# Nanobody contacts with a DUF4259 protein

The target was a DUF4259 domain-containing protein from *Pedococcus bigeumensis*. The site comprised helices and adjoining loops, mixing charged, polar and hydrophobic side chains.

Target sequence: MSTRPGTNGCLRRTRAGASRRLLAPSKEHRCHRLWRLEMGATGAGPFENDDALDFLDELEDSQHDVRRKRVESALDRVVRARGYIEAPTMSQAVAAAVVVAACDDFESVVRERNVPRWVDEEPIDVDEGLEELASQALHRALQSDDNELWELWAEGDGGERFTAKLTHYLDALGD

Starting nanobody (VHH): DVQLQASGGGSVQAGGSLRLSCVASQNIFSNGTMGWYRQVPGSQRERVALIVNDKTYLAGSVEGRFTISRDNAKNSIYLQMNNLKPEDSAVYYCRAYFRNFYWGQGTQVTVSS

This is the structural model for those sequences.
């Protein structure tokens, strides 16, 4: 990840400058919190970051008969990737996988924030192929190497919450 | 091509123990996800245990009785099954994900009353 102009004290995936906090916590600690703020993450939920919300907006603005293809495309980008996957791409794949789970069984997302109404009212068709693709994407999101999203969440209890949330959706997908 | 070889099944009386092993032909357990699944004829395959990034998850029906573990030096995962019950009788499969899913061949576990 390249440096970002104007970012004080923490550069994503680079060895950024020192923290300005009185206790001078580790750079990993400071970068994790700054990343969450810069990425618009408000929690560990699959729809609680700006990249996921942008994807959901794209689906909302799409005609119903296009939504399945857009969901498949987001999943394919991570399932078929051969190298490093950036956090925005992975976040959108995770959101897509949760949409698949919700379209198959809306109860899986009743406690999630920001669930689009169309998911309950006019779900896409979910077959075994789409469920398998979604499961593959979630397993890829939990794979630790070549995975920026995992690197950003894998500290402290953030990684544990992320893992638990995705495991819930693996269960919902029948994994 | 990655191959998984599962072994260690057999017959045991209720209350007994068995240890299943799954050996991978390549190093796929260091960074992937991996687990054990079981299937009774006529039923859907169910996940019994999963390892994700050094955390383990067990199905509620086996929690406290089964333990999943990994030995990266041997490219292996294991399922230790204690206090076995007749309802644990099934064909057990190991599975790993690293860029793709890989399944081992099943190993039969039979628990008699």
């Amino acid at each position: 990840m390249s440096t970002r102009p104007g970012t004080n004290g923490c550069l994503r995936r680079t060895r950024a400058g020192a923290s300005r906090r009185l206790l001078a916590p580790s750079k990993e600690h400071r970068c994790h919190r700054l990343w969450r703020l810069e990425m618009g993450a408000t929690g560990a939920g699959p729809f609680e970051n700006d990249d996921a919300l942008d994807f959901l907006d794209e689906l909302e603005d799409s005609q119903h008969d296009v939504r399945r293809k857009r969901v498949e495309s987001a999943l394919d980008r991570v399932v078929r990737a051969r190298g490093y996957i950036e956090a925005p791409t992975m976040s959108q794949a995770v959101a897509a996988a949760v949409v698949v789970a919700a379209c198959d069984d809306f109860e899986s997302v009743v406690r999630e924030r920001n669930v689009p109404r169309w998911v309950d009212e006019e779900p896409i068709d979910v077959d075994e192929g789409l469920e398998e693709l979604a499961s593959q994407a979630l397993h890829r999101a939990l794979q630790s190497d070549d995975n920026e999203l995992w690197e950003l969440w894998a500290e402290g209890d953030g990684g544990e919450r992320f893992t638990a949330k995705l495991t819930h959706y693996l269960d919902a997908l029948g994994d | 091509d990655v191959q998984l070889q599962a072994s260690g099944g057999g017959s045991v009386q209720a209350g007994g123990s068995l240890r299943l092993s799954c050996v991978a032909s390549q190093n796929i357990f260091s960074n992937g996800t991996m687990g054990w699944y079981r299937q009774v004829p006529g039923s859907q395959r169910e996940r019994v245990a999963l390892i994700v990034n050094d955390k383990t998850y067990l199905a509620g029906s086996v929690e406290g009785r089964f333990t999943i573990s990994r030995d990266n030096a041997k490219n292996s995962i294991y399922l230790q099954m204690n206090n076995l019950k007749p309802e644990d009788s099934a064909v057990y499969y190991c599975r790993a994900y690293f860029r793709n899913f890989y399944w081992g061949q099943g190993t039969q576990v039979t628990v008699s009353s």

All structures and binding effects described here were computed, not measured. Numbering runs sequentially along each chain, and every change was made in the binder.

## CDR2 and CDR3

The first mutant changed V to I at position 52, K to Y at 55 and R to W at 95, and its predicted interface became much weaker. No reliable pose emerged. Tryptophan could not reproduce R95's salt bridge to target D175, a plausible cost.

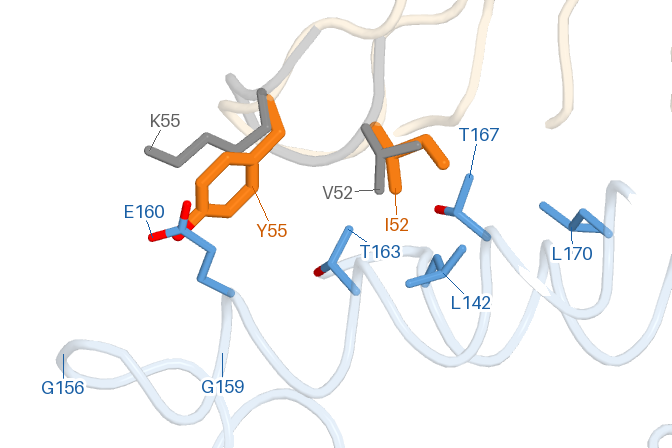
V to I at 52 and K to Y at 55, overlaid on the earlier pose near target L142, E160 and T163 (old side chains gray, new orange, target blue). Dashes in these pictures mark polar contacts in a single prediction; the text follows the consensus of the predictions, so the two can differ.

With T to V at position 33, R to Y at 99 and F to R at 101, predicted affinity came out far behind the running best. V33 lost threonine's hydrogen bond to target H139. R101 paired with target E132 and D175, while framework Y37 and R47 lost side-chain bonds to D175, suggesting competition for that acid.

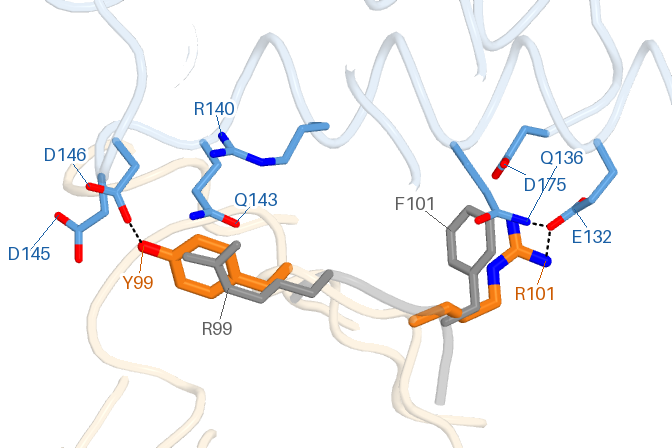
R to Y at 99 and F to R at 101, with target E132, R140 and D175.

After L to Q at position 50, K to R at 55 and Y to E at 57, modelled recognition deteriorated sharply. The binder's placement was uncertain, but a charged glutamate may have suited target T163 and T167 poorly, where Y57 had packed.

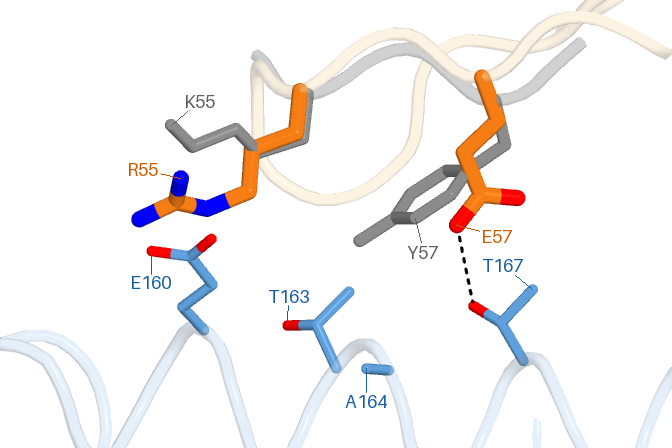
Y to E at 57 and K to R at 55, with target E160, T163 and T167.

## The target loop around Q143

Changing N to K at position 31, T to V at 33 and F to Y at 98 greatly weakened the predicted interface. N31 and T33 had hydrogen-bonded to target S144 and H139, respectively; without a dependable new pose, the cause stayed unresolved.

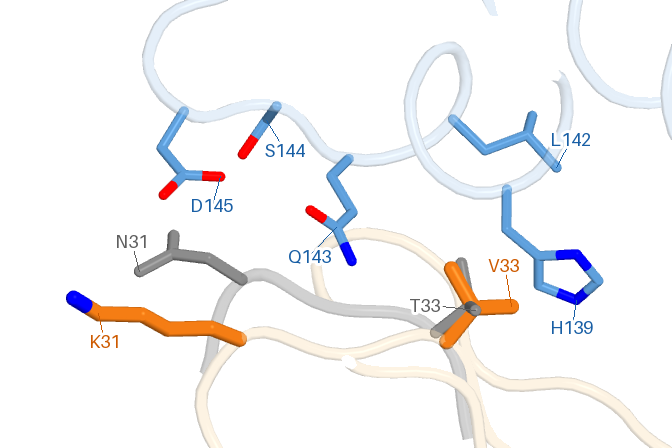
T to V at 33 and N to K at 31, with target H139, S144 and D145.

The mutant with K to I at position 55, F to Q at 98 and F to N at 101 fell far behind in computed affinity. In a shifted pose, I55 reached target W150, G159 and E160. That apparently could not offset the lost aromatic packing of F98 against target Q143 and D145, and of F101 against Q136 and H139.

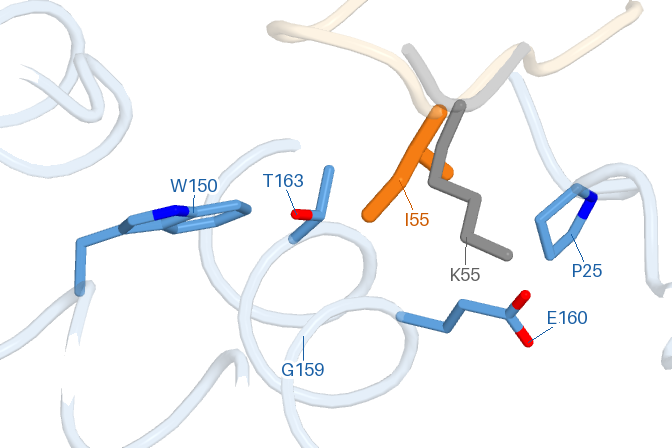
K to I at 55, with the old binder overlaid on the new pose near target W150, G159 and E160.

With T to V at position 33, K to N at 55 and F to Y at 98, predicted recognition worsened greatly. Valine lacked the hydroxyl that had bonded to target H139, but the complex was too uncertain to establish a cause.

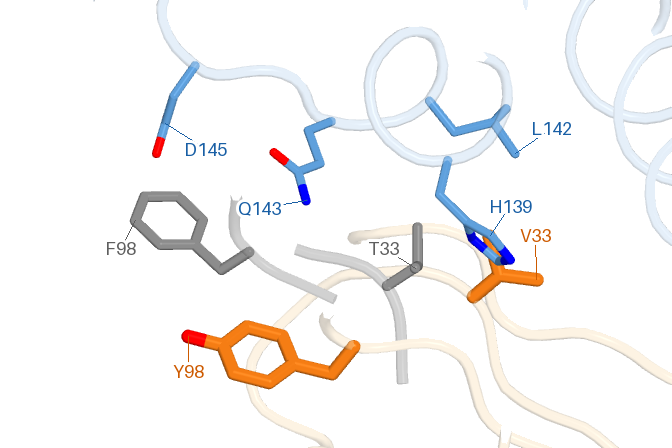
T to V at 33 and F to Y at 98, with target H139, Q143 and D145.

Under F to Y at position 98, R to K at 99 and F to I at 101, the modelled interface became far weaker. No trustworthy pose showed what replaced R99's bonds to target R82, Q143 and D146, or F101's packing.

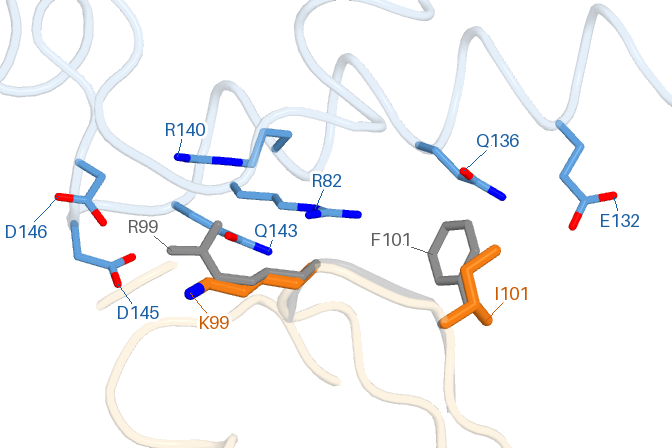
R to K at 99 and F to I at 101, with target R82, Q136 and D146.

For K to N at position 55, Y to I at 57 and R to F at 99, predicted affinity came out ahead, and all three changes were carried forward. R99 had formed a salt bridge with target D146 but sat near the positive R140. F99 instead lay against target R140, Q143 and D145, keeping the backbone hydrogen bond to Q143. Replacing repulsion with packing may have helped, although tyrosine here had accompanied a large loss. I57 retained contact with target T167, and N55 only grazed the surface.

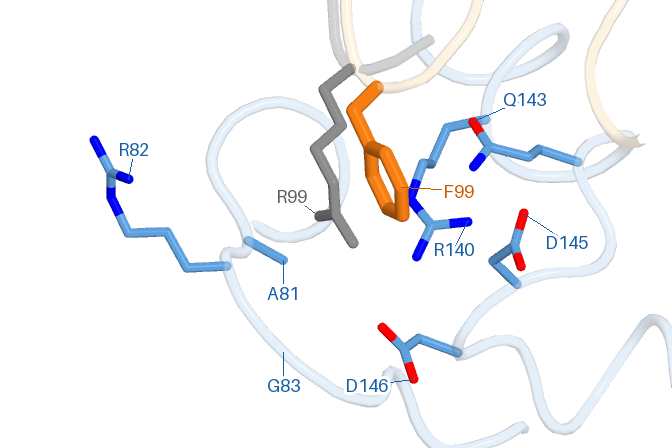
R to F at 99, with target R140, Q143 and D146.

## The target surface around H139

After G to A at position 32, T to V at 33 and F to Y at 98, predicted recognition improved, and this mutant became the running best. V33 gave up the hydrogen bond to target H139 and nestled against H139, L142 and Q143. Y98 added a hydrogen bond to target D145, while A32 made no lasting contact. V33 and Y98 had appeared together in much poorer mutants, so their value probably depended on the surrounding sequence.

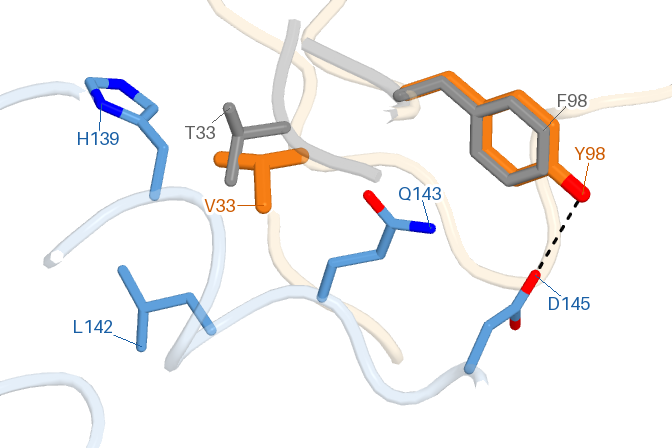
T to V at 33 and F to Y at 98, beside target H139, L142 and D145.

Changing V to N at position 33, V to Q at 52 and Y to Q at 97 made the computed interface much weaker. No pose was reliable. Polar amides probably substituted poorly for side chains that had covered target H139, R140, L142 and T163.

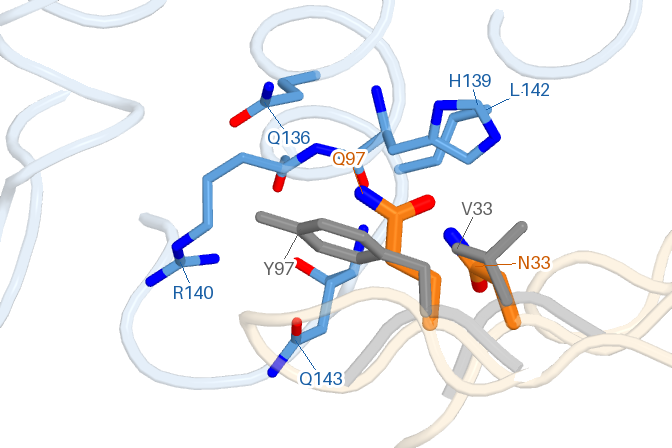
Y to Q at 97 and V to N at 33, overlaid on the earlier pose near target H139, R140 and L142.

With N to K at position 31, N to P at 53 and I to L at 57, predicted affinity trailed the running best. P53 and L57 widened their packing, but K31 kept only a backbone hydrogen bond to target S144, where N31 had bonded to both S144 and D145. That loss, or V52's departure from target T163, may have outweighed the gains.

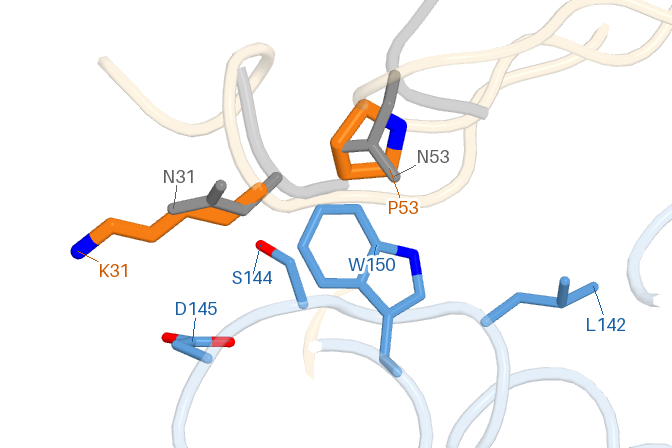
N to K at 31 and N to P at 53, with target S144, D145 and W150.

Following L to Y at position 50, R to P at 95 and Y to F at 97, modelled recognition deteriorated severely. Y50 gained a hydrogen bond to target H139, but P95 lost arginine's bonds to H139 and D175, a likely penalty. F97 no longer reached target Q143.

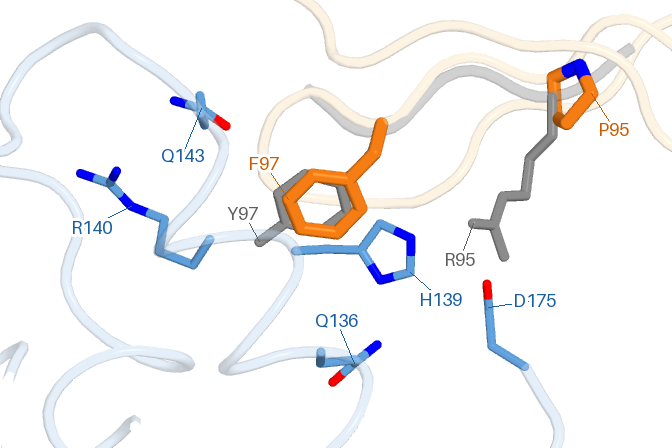
Y to F at 97 and R to P at 95, with target H139, Q143 and D175.

Under V to L at position 33, N to G at 55 and Y to F at 98, the predicted interface weakened greatly. The binder could not be placed reliably. Leucine may have crowded target H139 and L142, glycine removed the side chain lying against E160 and T163, and phenylalanine offered D145 no hydroxyl.

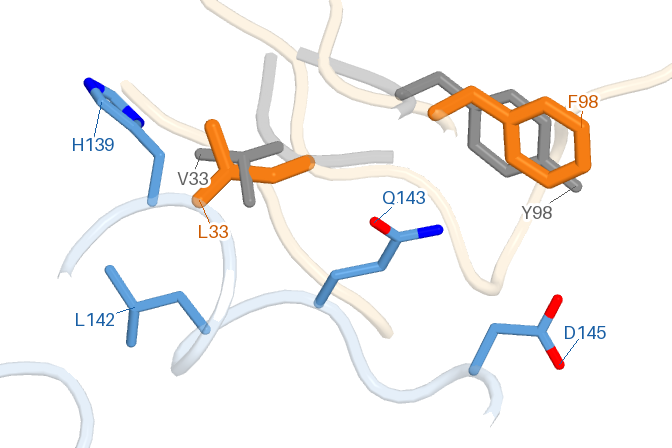
V to L at 33 and Y to F at 98, with target H139, L142 and D145.

## The helical faces at R140 and T167

The mutant with V to T at position 33, I to V at 57 and Y to R at 97 came out far behind in predicted affinity. R97 formed salt bridges with target E132 and D175, but both it and F99 were out of contact with R140 and Q143, suggesting that CDR3 had been drawn aside. T33 and V57 also packed less broadly.

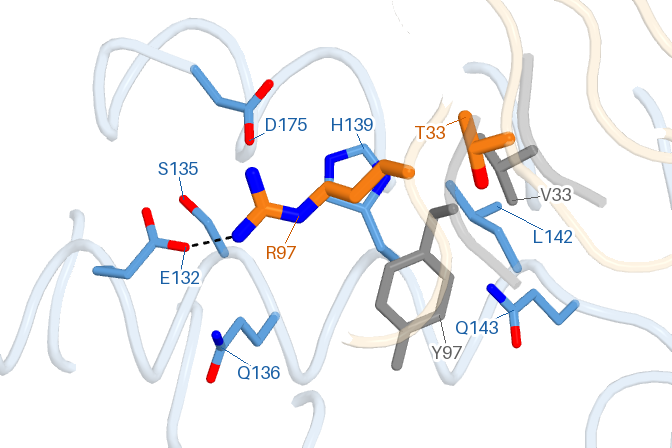
Y to R at 97 and V to T at 33, with target E132, H139 and D175.

After V to A at position 52, I to V at 57 and F to N at 101, predicted recognition remained about the same, and the changes were not kept. The smaller side chains gave up packing against target Q136, H139, L142, T163 and A164. New hydrogen bonds from binder N53 to target L142 and S144 may have compensated.

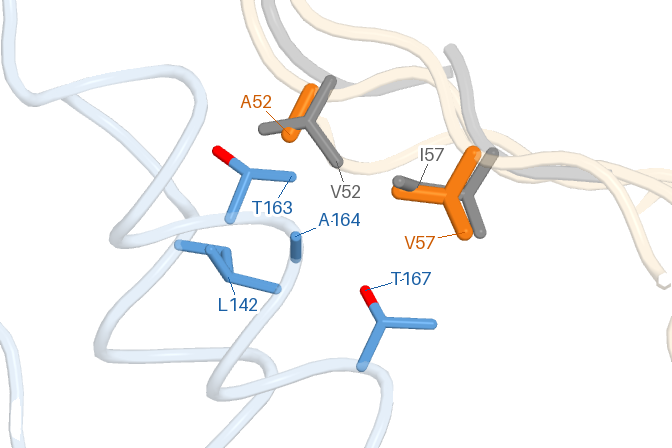
I to V at 57 and V to A at 52, with target L142, T163 and T167.

## The whole interface

The best design carried A32, V33, N55, I57, Y98 and F99, and was predicted to bind far better than the starting nanobody, with a confidently modelled interface.

Final sequence: DVQLQASGGGSVQAGGSLRLSCVASQNIFSNAVMGWYRQVPGSQRERVALIVNDNTILAGSVEGRFTISRDNAKNSIYLQMNNLKPEDSAVYYCRAYYFNFYWGQGTQVTVSS

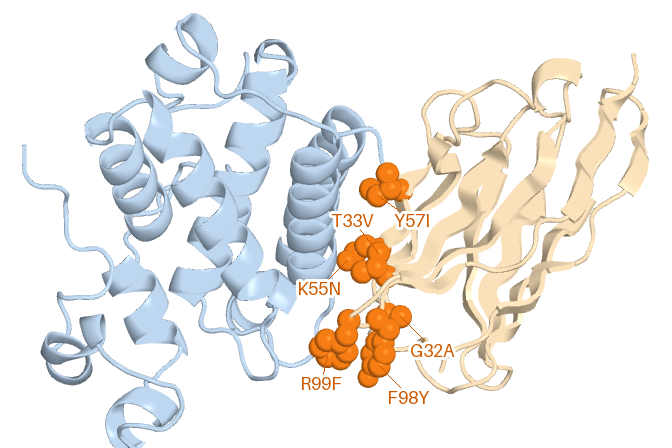
The final complex, with the target pale blue, the binder pale orange and side chains differing from the start as orange spheres.

The predictions favored a binder that met target D171 with R47, and D175 with Y37, R47 and R95. They favored aromatic residues at binder positions 97 to 99 over target H139 to D145, compact V33 against H139 and L142, and hydrogen-bonding N31 and Y98 beside D145. V52, N55 and I57 covered the target helix from E160 to T167, although positions 52, 57 and 101 accepted smaller residues in one combination.

They disfavored mutants that removed R95, added arginine at 97 or 101, or put polar amides at 33, 52 and 97 together. Because changes always came in groups, these preferences applied to combinations, and no single change was shown to be responsible.